Mutating a minibinder against a response regulator receiver domain

The target is a Bacteroidota protein containing a response regulator receiver domain: MIKSLKILLVEDNPLNQKIVVFHLKKNHHLVQVSSTGEEALAAFEKEHFDVVLMDLMLPGMDGYETTVRMREIESEDKMRKRSLIFALTANTLDNDRERCIKQGMDEFISKPFDMNKLNHILEKSFDNE

The starting binder is a 63-residue minibinder: GMSKEEILERFEKLIDRAEDEDLVEFIKEVIEELKEMREGRNYEEVLGNLERLVYSLEEDMSQ

Predicted complex (target, then binder):
């Protein structure tokens, strides 16, 4: 079992929020929710998150733009530890994966949510054994 | 996929079977939010996520 992570969930739909938060808390993670890209940026500037779960299809400032701005925040502070940013996407095409990586994302998780896959990716990313 | 009404019916049955107070409260919150959800952006995606959750919880509660 991996350590408790601090996770920022960026998701505008309240049911999607409840589903993801429930599973992450069941696995003993600390979860903060942002409903907009702007809210997510404010939270990201204020403190460090081990992982950001970024819905790509946010209204207004979308997940791609939000990610770019988060990476800019990190580049401006060399003492800041890099956060992993995982895209949440309904699209599994290779072009979407390439775009996610180019925009600064580290992995993607398909919708509908497969919480076993999410937990597996978290374990893989943070398991130092 | 499952309709909103089907999903609600399945969650209401799961409440009767759940023995964990935190799980019961979670399902009640999901039911309340789903009842107020209107068609719009992400509607079908959210129904798909809920359908998957229903199947997962039903499997967890199987004996």
């Amino acid at each position: 079992m991996i350590k408790s992570l601090k996770i920022l969930l960026v998701e505008d739909n309240p049911l999607n929020q409840k589903i993801v938060v429930f599973h992450l808390k069941k696995n003993h993670h600390l979860v903060q929710v942002s409903s907009t890209g702007e809210e997510a940026l404010a939270a990201f500037e204020k403190e460090h998150f081990d992982v950001v779960l970024m819905d790509l299809m946010l209204p207004g400032m979308d997940g791609y733009e939000t990610t770019v701005r988060m990476r800019e925040i990190e580049s401006e502070d060399k003492m800041r530890k890099r956060s992993l940013i995982f895209a949440l996407t309904a699209n599994t095409l290779d072009n979407d994966r390439e775009r996610c990586i180019k925009q600064g994302m580290d992995e993607f998780i398909s919708k509908p949510f497969d919480m076993n896959k999410l937990n597996h990716i978290l374990e893989k990313s943070f398991d130092n054994e | 996929g499952m309709s909103k009404e089907e999903i609600l019916e399945r969650f209401e049955k799961l409440i009767d079977r759940a023995e964990d107070e935190d799980l019961v409260e979670f399902i009640k919150e999901v039911i309340e939010e789903l009842k107020e959800m209107r068609e719009g952006r992400n509607y079908e995606e959210v129904l798909g996520n809920l359908e998957r959750l229903v199947y997962s919880l039903e499997e967890d509660m199987s004996q």

The site runs along a target helix bearing L15, K18, I19 and F22, flanked by loops that carry D12, M57 and K111 to D114. The binder faces it with its second and third helices and the loop between them. All structures and outcomes here come from computation, and none was measured. Each trial mutates the template, meaning the best design so far, and is judged against it.

Trial 1, E45Q+D60L, ranks worse. Binder E45 forms a salt bridge with target K111. Glutamine keeps the hydrogen bond to target N16 and removes a like-charge pairing with target E11, but gives up the bridge, which may matter more. Position 60 loses a marginal contact with target K26.

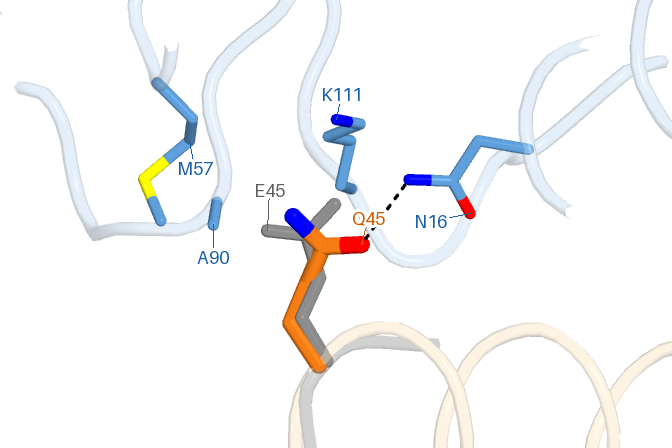
E45Q near target N16, M57, A90 and K111, with the old side chain gray, the new one orange and target residues blue. Each close-up shows one of several predicted models, with close polar atoms joined by dashes; the text counts only contacts that most of the models share.

In trial 2, F26P+E29D brings a large predicted loss. Both original residues lie against target K18, and E29 pairs with its charge. Proline loses that contact, and the shorter aspartate hardly reaches the lysine. Proline may also distort the second helix.

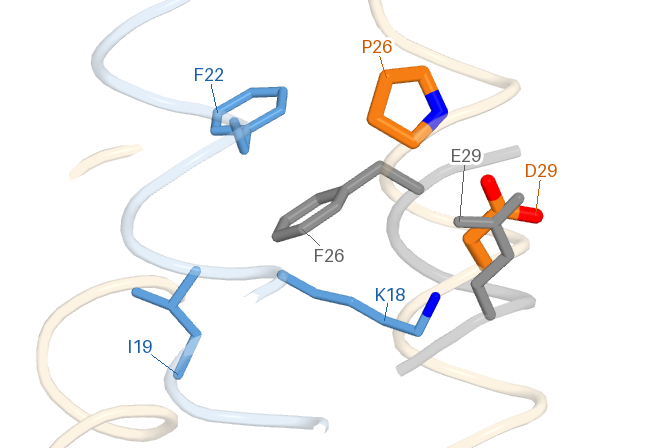
F26P+E29D beside target K18, I19 and F22.

Trial 3, K13E+F26T+V30I+R52K, is expected to hurt. T26 retains target F22 but leaves target K18, which I30 now reaches. K52 meets target P112 as arginine did, and binder position 13 stays outside the interface. Losing the aromatic ring is a possible cause, though the contacts do not settle it.

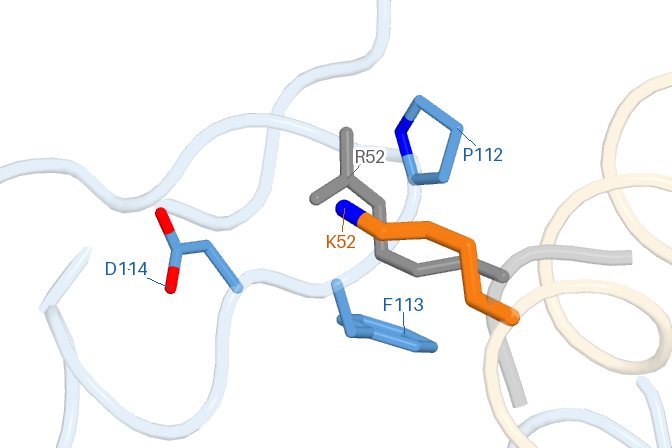
R52K beside target P112, F113 and D114.

F26W+E45D+G48V+N49F, trial 4, ranks far worse. W26 keeps the old partners, V48 meets target P112, and F49 spreads over target I19 and V20. However, the shorter D45 loses target K111, and the hydrogen bonds from positions 45 and 49 disappear. Added bulk apparently does not make up for these losses.

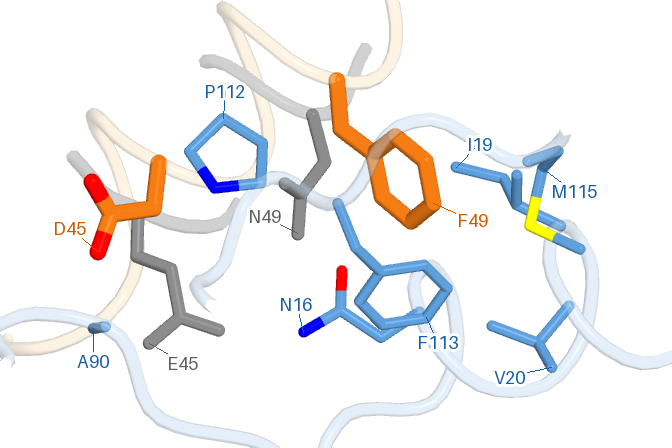
N49F and E45D among target N16, I19, V20, A90, P112, F113 and M115.

With F26H+E45K in trial 5, the design is far less likely to bind, by the model. It cannot be placed reliably, so the new contacts are unknown. Plausibly, K45 repels target K111, while histidine is a more polar neighbor for target F22.

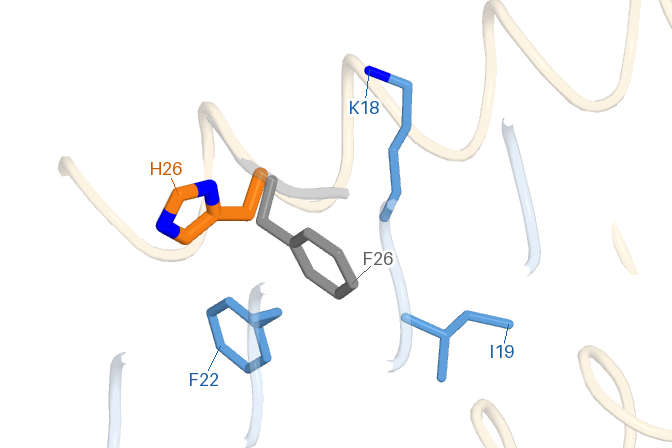
F26H, laid onto the template's pose, near target K18, I19 and F22.

The predicted effect of trial 6, G1S+F26T+N42G+R52K, is strongly negative. K52 gains a salt bridge with target D114, but T26 leaves target K18 and only grazes target F22. Positions 1 and 42 have little contact before or after. Thinner packing at 26, with no larger residue added nearby, may be responsible.

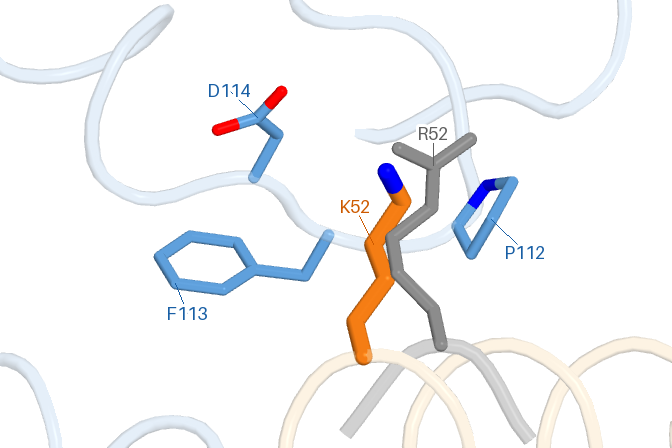
R52K with target P112, F113 and D114.

Trial 7, E33W+L34G, is expected to hurt badly. Both original side chains cover target L15. Tryptophan keeps target P14 but trades L15 for K18, and glycine has no side chain to offer. The likely cost is an uncovered leucine, perhaps along with a less stable binder helix.

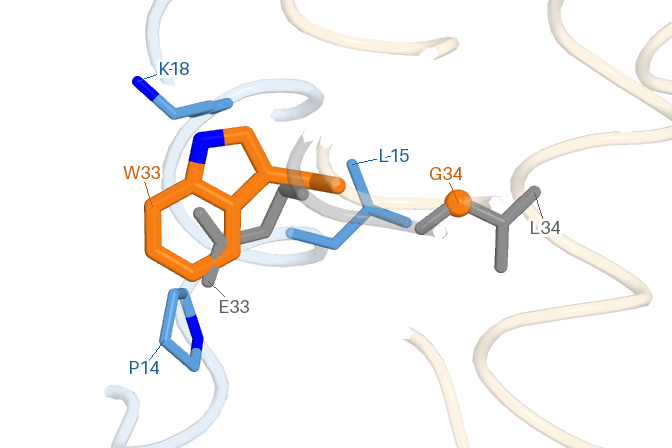
E33W+L34G around target P14, L15 and K18.

Trial 8, F26T+V30I+R52K+L53F, ranks better. Where L53 only brushed the target helix, F53 rests against its I19 and F22. T26 keeps target F22, I30 spans target L15 and K18, and K52 lies along target P112 to D114. Trial 3 shares everything but L53F, so the new ring on this hydrophobic patch is the likeliest cause, although that trial also carried K13E. All four mutations enter the template.

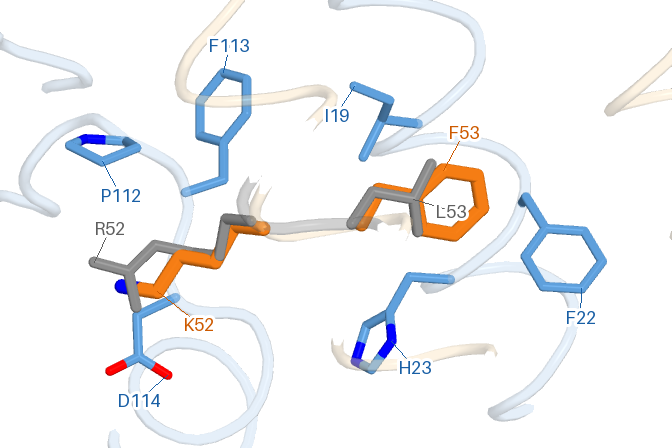
R52K and L53F with target I19, F22, H23, P112, F113 and D114.

For trial 9, K52I+F53M, the predicted loss is large. Isoleucine retains target P112 but not F113 or the acidic D114, which suits a lysine. Methionine still touches target I19 and F22, though a flexible chain may fit there less well than a flat ring.

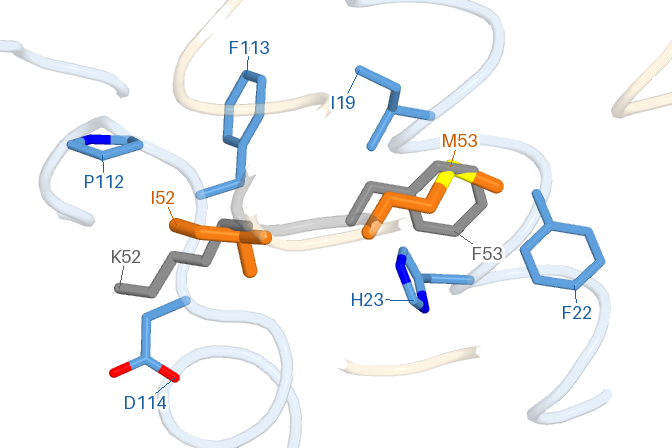
F53M and K52I facing target I19, F22, H23, P112, F113 and D114.

L34R+K52A makes the design in trial 10 less likely to bind, by the model. Arginine gives up the leucine's hydrophobic contact with target L15, and alanine is too short to follow the target's P112 loop. Either loss could account for the result.

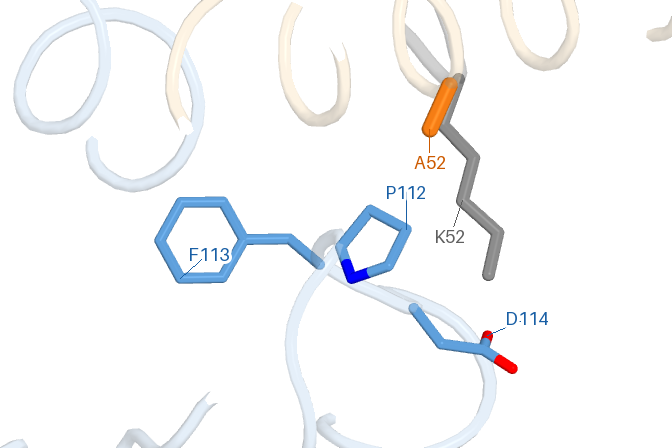
K52A beside target P112, F113 and D114.

In trial 11, R41S+V46T has a negative predicted effect. Binder R41 makes a salt bridge with target D12 and a hydrogen bond to the backbone of target M57, and serine reaches neither. T46 stays against target L15 and hydrogen-bonds to target N13, which seems insufficient compensation.

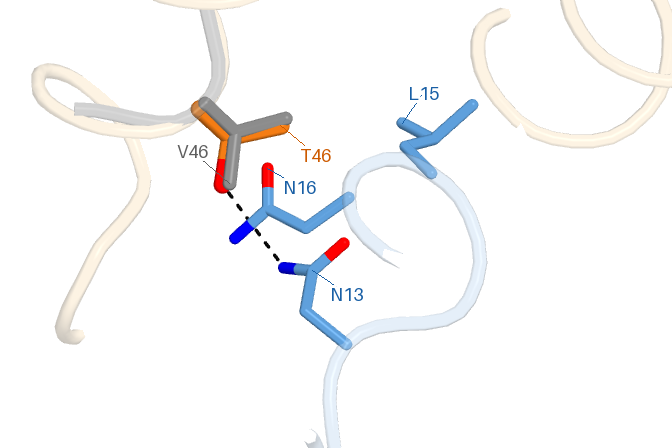
V46T near target N13, L15 and N16.

Trial 12, L23N+N49D, ranks much worse. Binder N49 hydrogen-bonds to target N16 and the backbone of target F113. Aspartate, lacking the amide's donor group, loses both bonds and may leave a charge partly buried. N23 still meets target F22 but offers it a polar surface.

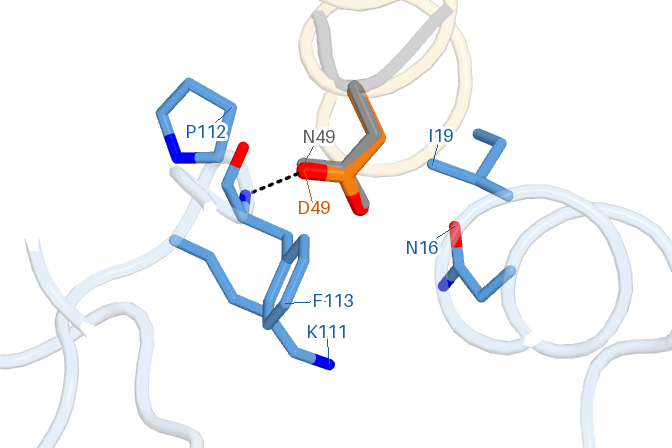
N49D among target N16, I19, K111, P112 and F113.

D22L+N49A, trial 13, is expected to help. Binder D22 scarcely reached target F22, whereas leucine lies against it and against target K25 and K26, whose long hydrocarbon stems can suit a nonpolar neighbor. Binder D20 gains a salt bridge with target K26, and K52 gains one with target D114. Alanine gives up the hydrogen bonds at 49, so these appear dispensable here, and it brings neither the charge nor the bulk tried earlier. Both mutations join the template, their separate effects unknown.

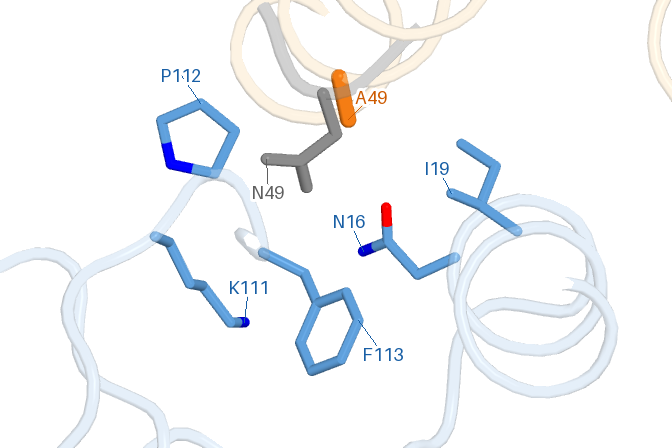
N49A among target N16, I19, K111, P112 and F113.

Trial 14, L23I+M37V+E45Q+V46K, gives a large predicted loss. I23 keeps target F22, but V37 and K46 largely withdraw from target L15, and Q45 loses target K111. Binder R41 also loses its partners. Damage throughout this end of the interface probably adds up.

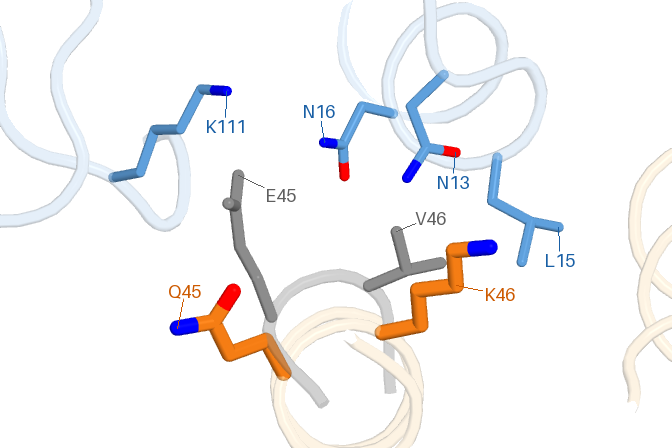
V46K and E45Q near target N13, L15, N16 and K111.

With E39P+N42G, trial 15 ranks about the same, and the template stays. Neither loop position holds the target before or after, which probably explains the tolerance.

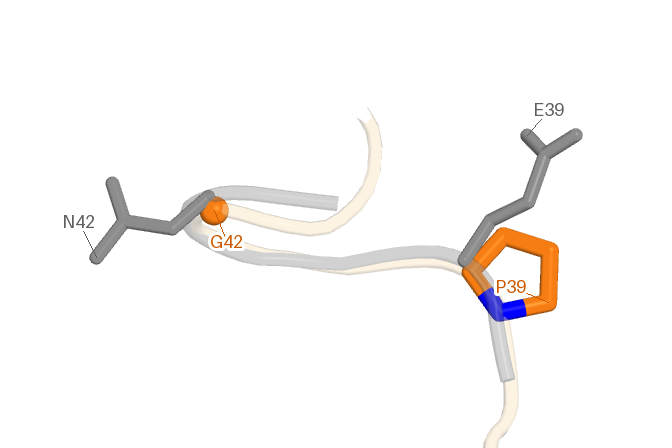
E39P+N42G, with no target residue close enough to draw.

Trial 16, E9R+I15L+L22D+E32A, is expected to hurt. Only position 22 is at the interface, and restoring aspartate there removes most of its contact with target F22, K25 and K26. Binder D20 loses its salt bridge too. This points toward the leucine, although the other mutations could affect the fold.

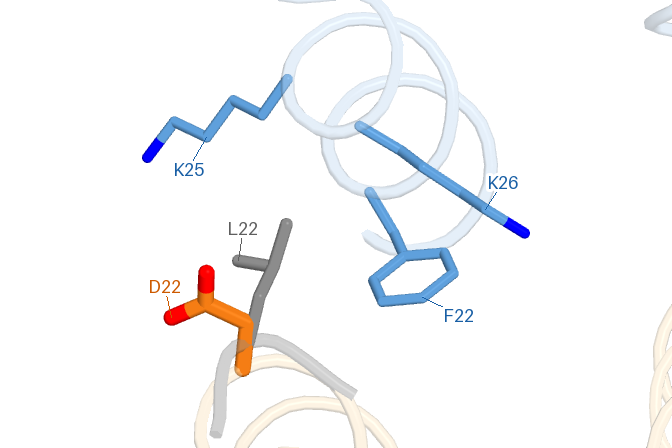
L22D beside target F22, K25 and K26.

The predicted effect of L22D+L23I in trial 17 is negative. I23 preserves contact with target F22, while D22 has no lasting partner and the bridge from binder D20 disappears again. The repeat strengthens the case for leucine at 22 without isolating it.

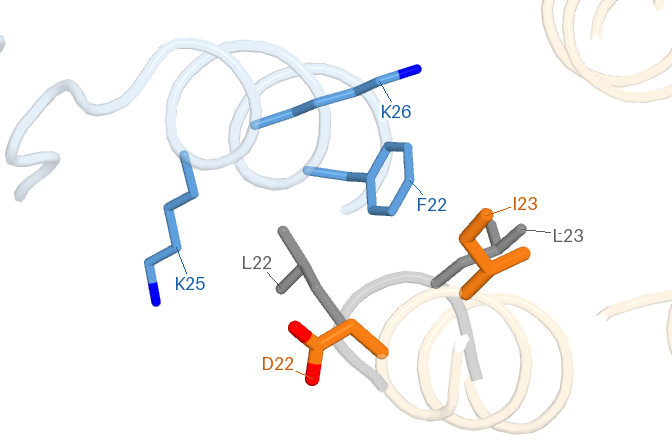
L22D+L23I beside target F22, K25 and K26.

Trial 18, L22M+T26D+E45M+F53E, is much less likely to bind, by the model, and yields no dependable pose. Positions 22, 26 and 53 all border target F22 in the template. Acids at 26 and 53 presumably clash with that nonpolar patch, and M45 has no charge to offer target K111.

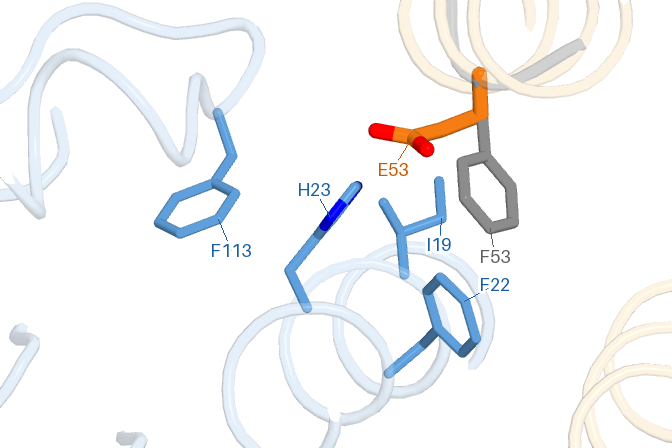
F53E, laid onto the template's pose, near target I19, F22, H23 and F113.

L22E+L23F, trial 19, is a predicted loss. F23 keeps target F22, but E22 finds no stable partner despite the target lysines nearby. Binder D20 and K52 lose their salt bridges, while D60 gains one with target K26. Like aspartate, glutamate seems a poor substitute for hydrophobic packing here.

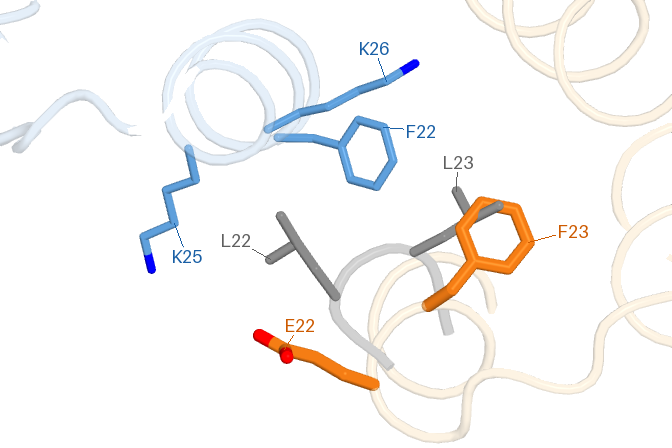
L22E+L23F beside target F22, K25 and K26.

The best design overall is that of trial 13, which carries D22L+F26T+V30I+N49A+R52K+L53F, ranks better than the start and has a confidently predicted interface: GMSKEEILERFEKLIDRAEDELLVETIKEIIEELKEMREGRNYEEVLGALEKFVYSLEEDMSQ

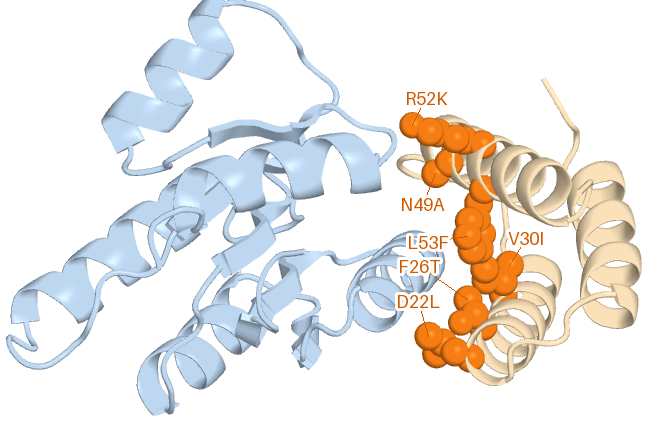
The final complex, with the target pale blue, the binder pale orange and side chains that differ from the start as orange spheres.

The predictions favor nonpolar cover along the target helix, though every trial combines mutations and single-position preferences remain inferences. Around target I19 and F22, they favor an aromatic ring at binder position 53 and leucines at 22, 23 and 50. Threonine at 26 appears in a better-ranked design only alongside F53. Target L15 is best kept enclosed by binder I30, E33, L34, M37, V46 and L50.

Around that core, the favored designs use long charged side chains: binder E29 for target K18, R41 for D12, E45 for K111 and K52 for D114, with the shorter binder D20 meeting target K26. Position 49 accepts a small neutral residue, and loop positions 39 and 42 tolerate change. The predictions argue against acids at 22, 26, 49 or 53, bulk at 49, proline at 26, glycine or positive charges against target L15, and shortening, neutralizing or reversing the charged side chains that reach the target.